The starting design is a 72-residue minibinder that lies along its target, a death-on-curing family toxin from a type II toxin-antitoxin system of Alphaproteobacteria.

Target sequence: MTRPKWLPEWLVYEVHEDQIAEHGGAAGVRDAGLLDSALARPLNAFAYGVEDIFDLAALYAAGVVKNHPFVDGNKRTGFILSELFLNANGWSLDAADDDVIASVLLLAGGEWDEQNYAAWLRENASRTAA

Starting binder sequence: MSRREKRLIRVLLRLLRIIARYFKRKYEKKYGKKITLKEAIEYYSKNGMDELSKEMIQPFLDKAIKLFEKLR

In silico complex, binder last:
């Protein structure tokens, strides 16, 4: 079994800073404990037997989107982390920006749970050519 | 260029920007001296990048090269 390639913590902070720089809002971590908890979710799920890359990617997004660990940019950061996790593990999204926005809003609003979001990722991703 | 290919290029550019900024901050913290993003890229290109950063970039870099070759 191949272990998933996890996103390093420094990359998570830099993704957030990059999203604030591009889109505005206040930088910074609102609650470090909630950030730690969000980032632990995919690792904990893997430790308990969740091996599906799309399920793990969805936990990255849901953790940040729902825990709201940053002052601003939680939705955008959460999505980017899920995309980067997929990319690091051999998958690339093929979705229009409006569909991406809609999916993240459904997750944030609670209309979708992590399983719904994972299914959407799975339907909109294909293997990155090696 | 397809929507998927455009998205991959966008991801690559984001990663390159993020990694450059990370190394700029690392250099500035270590040496107490400000450098530009270009100088940081040049420094870490000559002196090495950690293996995780290389692994994150490599698949996107390989794909970007193939896309640029198609556009020629």
């Amino acid at each position: 079994m191949t272990r998933p390639k996890w996103l390093p913590e420094w990359l998570v902070y830099e993704v957030h800073e990059d999203q604030i720089a591009e889109h505005g809002g206040a930088a910074g971590v609102r609650d470090a404990g909630l950030l730690d908890s969000a980032l632990a979710r995919p690792l904990n799920a893997f430790a308990y037997g969740v091996e599906d890359i799309f399920d793990l990617a969805a936990l990255y997004a849901a953790g940040v989107v729902k825990n709201h660990p940053f002052v601003d940019g939680n939705k955008r950061t959460g999505f980017i982390l899920s995309e980067l996790f997929l990319n690091a593990n051999g998958w690339s999204l093929d979705a229009a920006d409006d569909d991406v926005i809609a999916s993240v809003l459904l997750l944030a609003g609670g209309e979708w749970d992590e399983q719904n979001y994972a299914a959407w990722l799975r339907e909109n991703a294909s293997r990155t050519a090696a | 260029m397809s929507r998927r290919e455009k998205r991959l290029i966008r991801v690559l550019l984001r990663l390159l920007r993020i990694i450059a900024r990370y190394f700029k901050r690392k250099y500035e913290k270590k040496y107490g001296k400000k450098i530009t993003l270009k100088e940081a890229i040049e420094y870490y290109s000559k002196n090495g990048m950690d293996e995780l950063s290389k692994e994150m970039i490599q698949p996107f870099l390989d794909k970007a090269i193939k896309l640029f070759e198609k556009l020629r």

Every structure and binding effect here is computed, not measured. The binder's first helix supplies most of the interface. Its Arg3, Arg7 and Arg10 pair with an acidic patch formed by target Glu83, Asp94 and Asp97, while arginines farther along reach target Glu14 and Asp18. Binder Tyr22 rests against target Trp10, and Phe60, on the binder's third helix, meets target Asn87. Each design below mutates the parent sequence, meaning the best binder so far.

What the Arg4Lys and Lys63Thr variant does to predicted binding is improve it. Binder Lys4 keeps the arginine's contact with target Asp94 and its hydrogen bonds to target Ser126 and the Arg127 backbone, and also meets target Ser92. Binder Thr63, on the third helix, only grazes target Thr128. Neither mutation can be credited alone, and both enter the parent sequence.

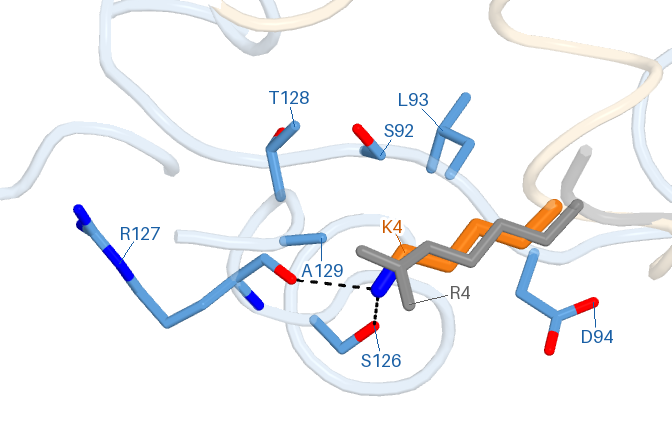
Arg4Lys, with the old side chain gray, the new one orange and target residues including Ser92, Asp94, Ser126 and Arg127 blue. Dashes in these pictures mark polar contacts in a single prediction; the description keeps to bonds found in a majority of the models.

Here's the takeaway for Tyr22Lys: predicted binding holds steady. The lysine loses contact with target Glu14 but still lies against target Trp10, where its methylene chain may partly replace the ring. The parent sequence keeps tyrosine.

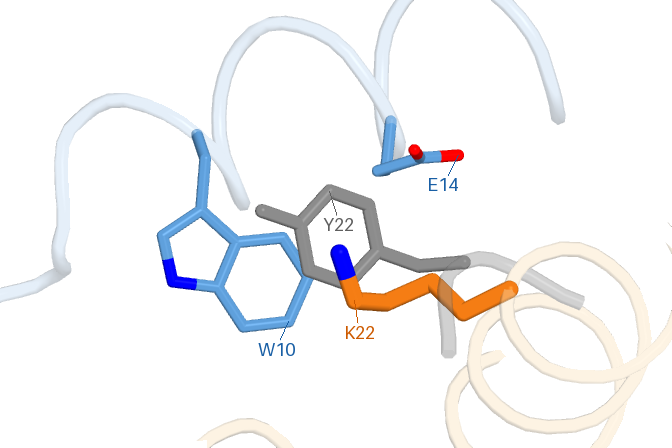
Tyr22Lys beside target Trp10 and Glu14.

Once Glu55Gln is introduced, the modelled interaction persists essentially unaltered. Neither side chain at this third-helix position holds a lasting target contact, which may be why removing the charge matters little. Glutamate stays.

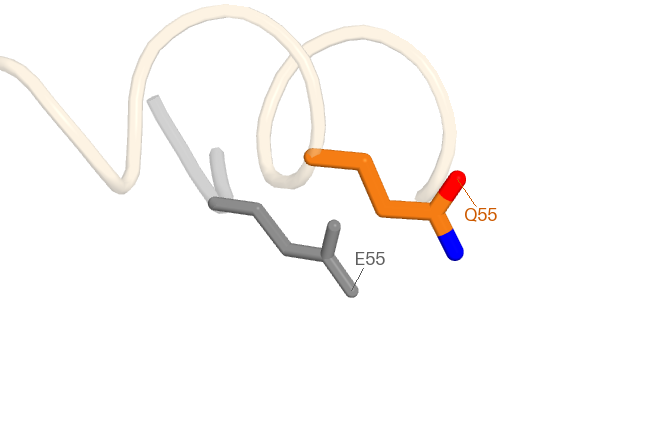
Glu55Gln, with the old binder overlaid on the new pose and no target residue close enough to draw.

Together, Arg17Phe, Leu52Lys and Lys66Glu do essentially nothing to predicted binding. Binder position 17 trades its salt bridge with target Asp18 for a glancing touch, while positions 52 and 66 make little or no contact before or after. Binder Arg14 also leaves target Ile80, and binder Arg25 loses a salt bridge to target Glu17. The contacts do not explain why these losses are tolerated. No mutation is kept.

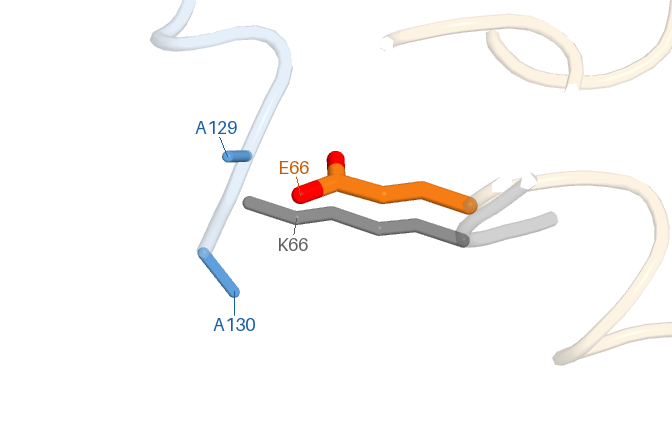
Lys66Glu near target Ala129 and Ala130.

For Asp50Glu, the takeaway is that computed binding stays level. This loop position remains acidic and makes no steady contact with the target. Binder Met56 gains a contact with target Leu7, without evident benefit, and the parent sequence stands.

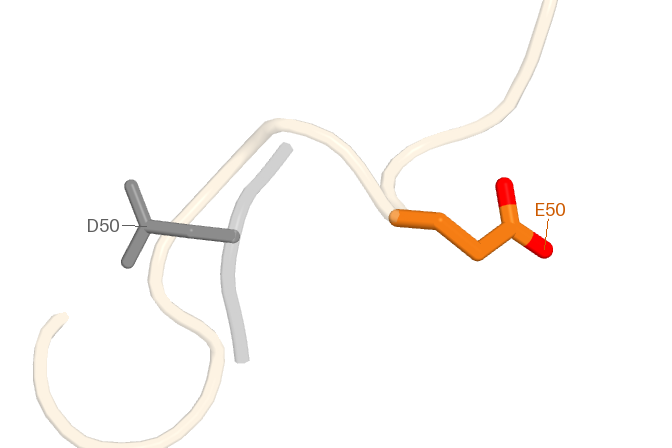
Asp50Glu, with the old binder overlaid on the new pose and no target residue near enough to show.

Once Leu15Val is introduced, the predicted interaction strengthens. The leucine, midway along the first helix, brushes target Leu11, whereas the valine brushes target Leu84. Elsewhere, binder Ser53 settles against target Trp10. The smaller side chain may let the helices seat better, though such light contacts leave the reason uncertain. Valine is carried forward.

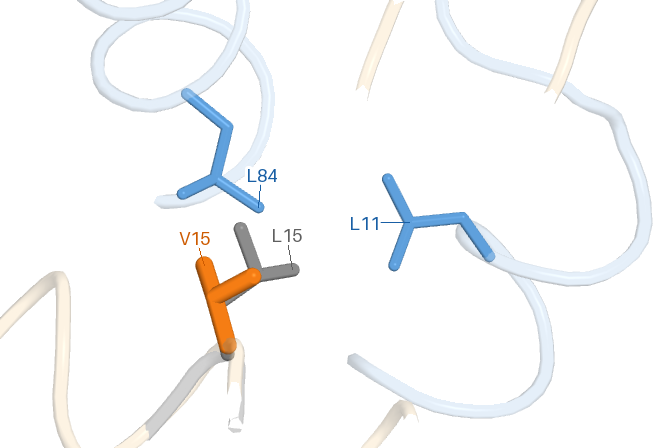
Leu15Val with target Leu11 and Leu84.

What Lys4Asn and Tyr22Phe do to predicted binding is reduce it. Binder Asn4 still touches target Asp94 but loses target Ser92 and the hydrogen bonds to Ser126 and Arg127. Binder Lys66 also loses a hydrogen bond to the target's Ala130 backbone. Since binder Phe22 preserves the tyrosine's contacts, the shorter side chain at position 4 is the likelier cause. Both mutations are dropped.

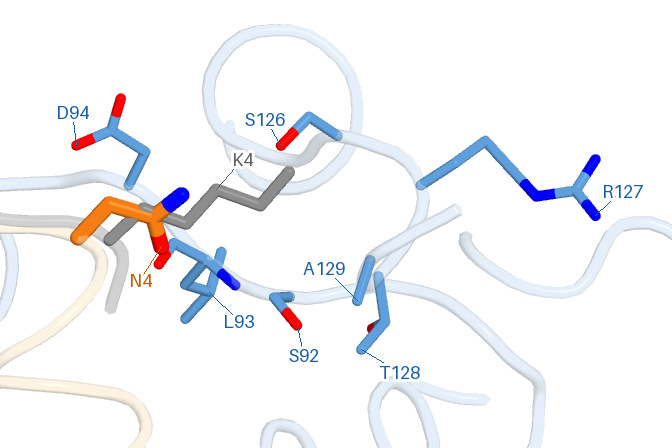
Lys4Asn among target Ser92, Asp94, Ser126 and Arg127.

Here's the takeaway for Arg7Ala: predicted binding deteriorates sharply. The arginine forms salt bridges with target Glu83 and Asp97 and a hydrogen bond to the target's Ala95 backbone. Alanine, short and uncharged, merely skims target Leu93. Binder Arg3 and Arg10 lose contacts too, suggesting that Arg7 anchors this end of the helix. The arginine stays.

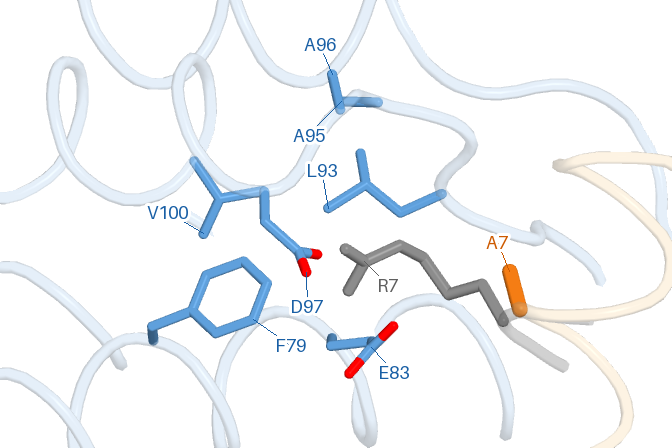
Arg7Ala facing target Glu83, Leu93, Ala95 and Asp97.

With Lys66Asn in place, the modelled interaction remains much the same. The lysine's hydrogen bond to the backbone of target Ala130 gives way to a faint contact with target Ala129, and binder Ser53 leaves target Trp10. A bond to the possibly mobile end of the target chain may be worth little. The mutation is not kept.

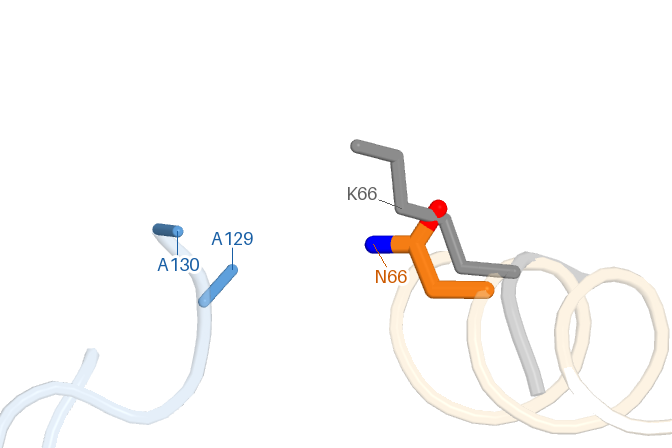
Lys66Asn beside target Ala129 and Ala130.

Relative to the parent sequence, Arg14Phe improves predicted binding. The arginine here pairs with target Asp18 and leans on target Ile80. Phenylalanine gives up the salt bridge but lies against target Val15, Asp18 and Ile80, a partly nonpolar surface that plausibly suits a ring better. Binder Val15 and Ile19 gain packing against target Leu84 and Trp10, respectively, although binder Ser53 and Lys66 lose contacts. Phenylalanine is adopted.

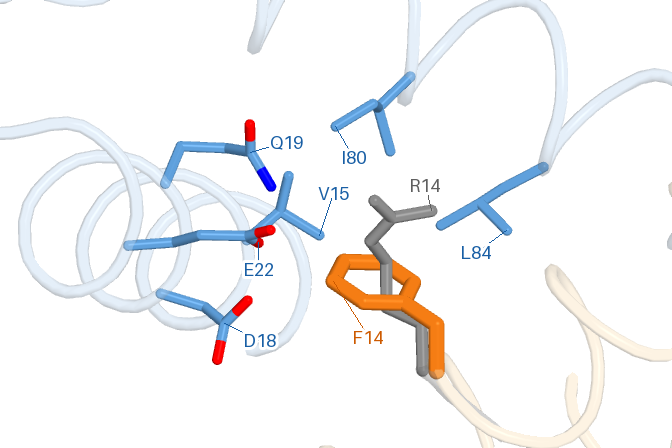
Arg14Phe among target Val15, Asp18, Ile80 and Leu84.

The takeaway for Lys4Glu, Arg10Lys and Ile19Leu is that computed binding deteriorates greatly. Binder Glu4 puts a negative charge beside target Asp94 and loses the hydrogen bond to the target's Arg127 backbone. Binder Lys10 fails to keep the arginine's salt bridge with target Asp97, while binder Leu19 still meets target Trp10. Repulsion and the lost bridge are both plausible causes, but this design cannot separate them. The parent sequence stands.

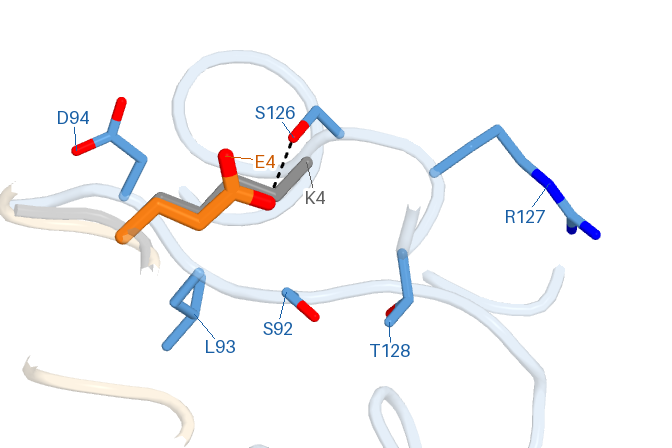
Lys4Glu near target Ser92, Asp94, Ser126 and Arg127.

Once Arg7Met and Pro59Asn are introduced, the predicted interaction weakens drastically. The binder cannot be placed reliably, so its new contacts are unknown. Methionine has no charge to pair with target Glu83 and Asp97, an explanation that fits the alanine result, though replacing the proline beside target Lys5 and Ala88 may contribute. Neither mutation is retained.

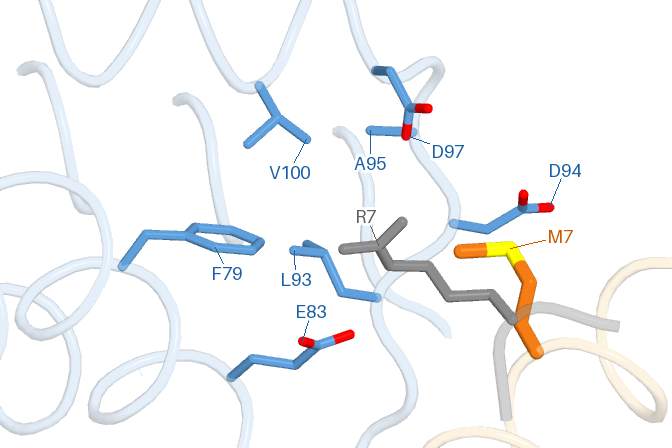
Arg7Met with target Glu83, Leu93 and Asp97.

What Pro59Ala does to modelled binding is improve it. Alanine touches target Lys5 and Ala88 just as proline does, so the contacts do not explain the gain. One possibility is that restoring a backbone NH steadies the binder's third helix. Alanine joins the parent sequence.

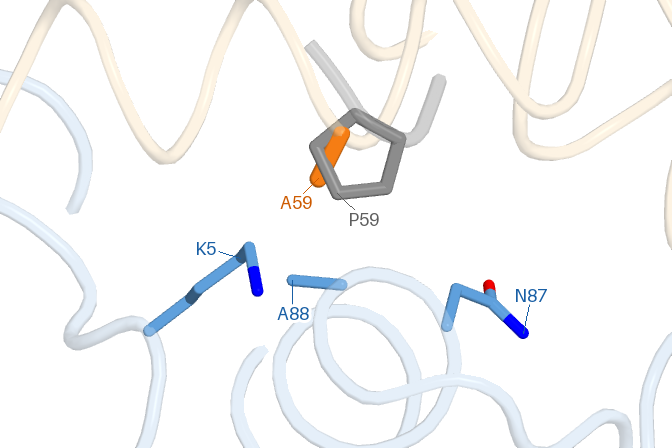
Pro59Ala beside target Lys5, Asn87 and Ala88.

Here's the takeaway for Ile18Met, Glu55Tyr and Met56Glu: predicted binding falls steeply. Binder Met18 adds contacts with target Leu11 and Val15, but binder Tyr55 loses the salt bridge that glutamate now makes with target Arg3. Binder Met56 nestles among target Leu7, Pro8, Trp10 and Leu11, whereas its replacement makes only a backbone hydrogen bond to that tryptophan. Putting a charge at this nonpolar patch is probably costly, though the effect is not isolated. All are discarded.

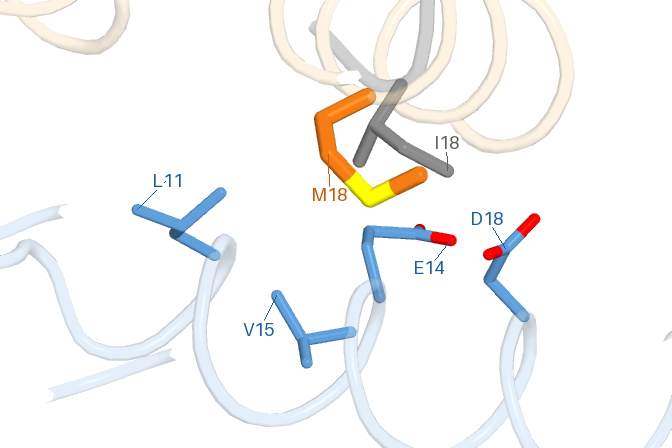
Ile18Met against target Leu11, Glu14, Val15 and Asp18.

With Glu5Asp introduced, the computed interaction is about unchanged. Neither acid at this first-helix position engages the target steadily, and binder Ala59 slips away from target Lys5 at no clear cost. The parent sequence keeps glutamate.

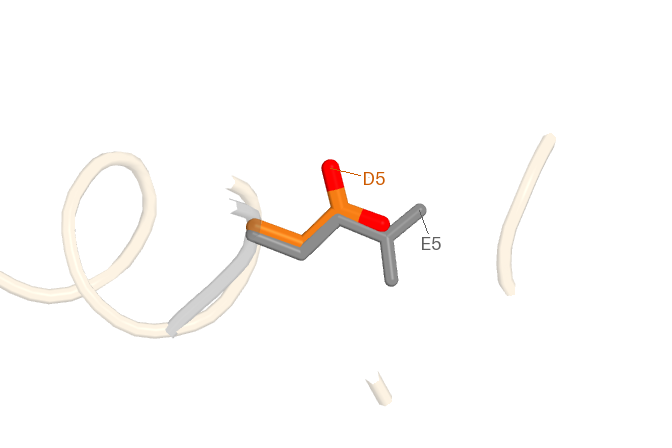
Glu5Asp, with no target residue close enough to appear.

The combined effect of Phe23Tyr, Leu52Thr and Phe68Tyr is to improve predicted binding. Binder position 23 still rests on target Trp10, binder position 52 still meets target Trp6 and Pro8, and position 68 remains outside the interface. Each mutation adds a hydroxyl, which might suit partly exposed sites, but the contacts single out no cause. All are carried forward.

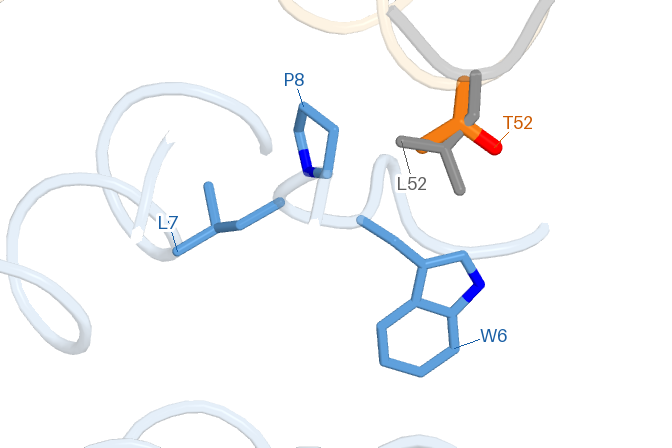
Leu52Thr beside target Trp6, Leu7 and Pro8.

This design is the best overall and is predicted to bind far better than the start. It carries Arg4Lys, Arg14Phe, Leu15Val, Phe23Tyr, Leu52Thr, Pro59Ala, Lys63Thr and Phe68Tyr, and its interface is modelled with confidence.

Final binder sequence: MSRKEKRLIRVLLFVLRIIARYYKRKYEKKYGKKITLKEAIEYYSKNGMDETSKEMIQAFLDTAIKLYEKLR

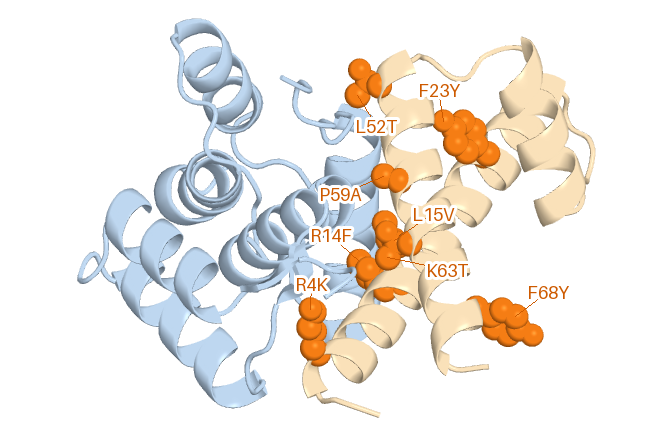
The final complex, with the target pale blue, the binder pale orange and side chains that differ from the start as orange spheres.

For this target, the predictions favor long, positively charged side chains early in the binder's first helix. Arg7, bridging target Glu83 and Asp97, has the clearest support, and binder Arg3 and Arg10 flank it with salt bridges to target Asp94 and Asp97. At binder position 4, lysine or arginine reaches target Ser126 and the Arg127 backbone.

Farther along, they favor nonpolar packing: phenylalanine at binder position 14 against target Val15 and Ile80, and a compact valine at 15 by target Leu84. Binder Ile19, Tyr22, Tyr23 and Met56 gather around target Trp10, and alanine is preferred to proline at binder position 59. Binder Arg17, Arg21 and Arg25 pair with the acids on the target's nearby helix, although positions 17 and 22 tolerate the substitutions tried, as do 5, 50 and 66.

Above all, the predictions argue against removing binder Arg7. With less certainty, because the mutations come in groups, they also disfavor a short or acidic side chain at position 4, replacing Arg10, and putting a negative charge in place of Met56.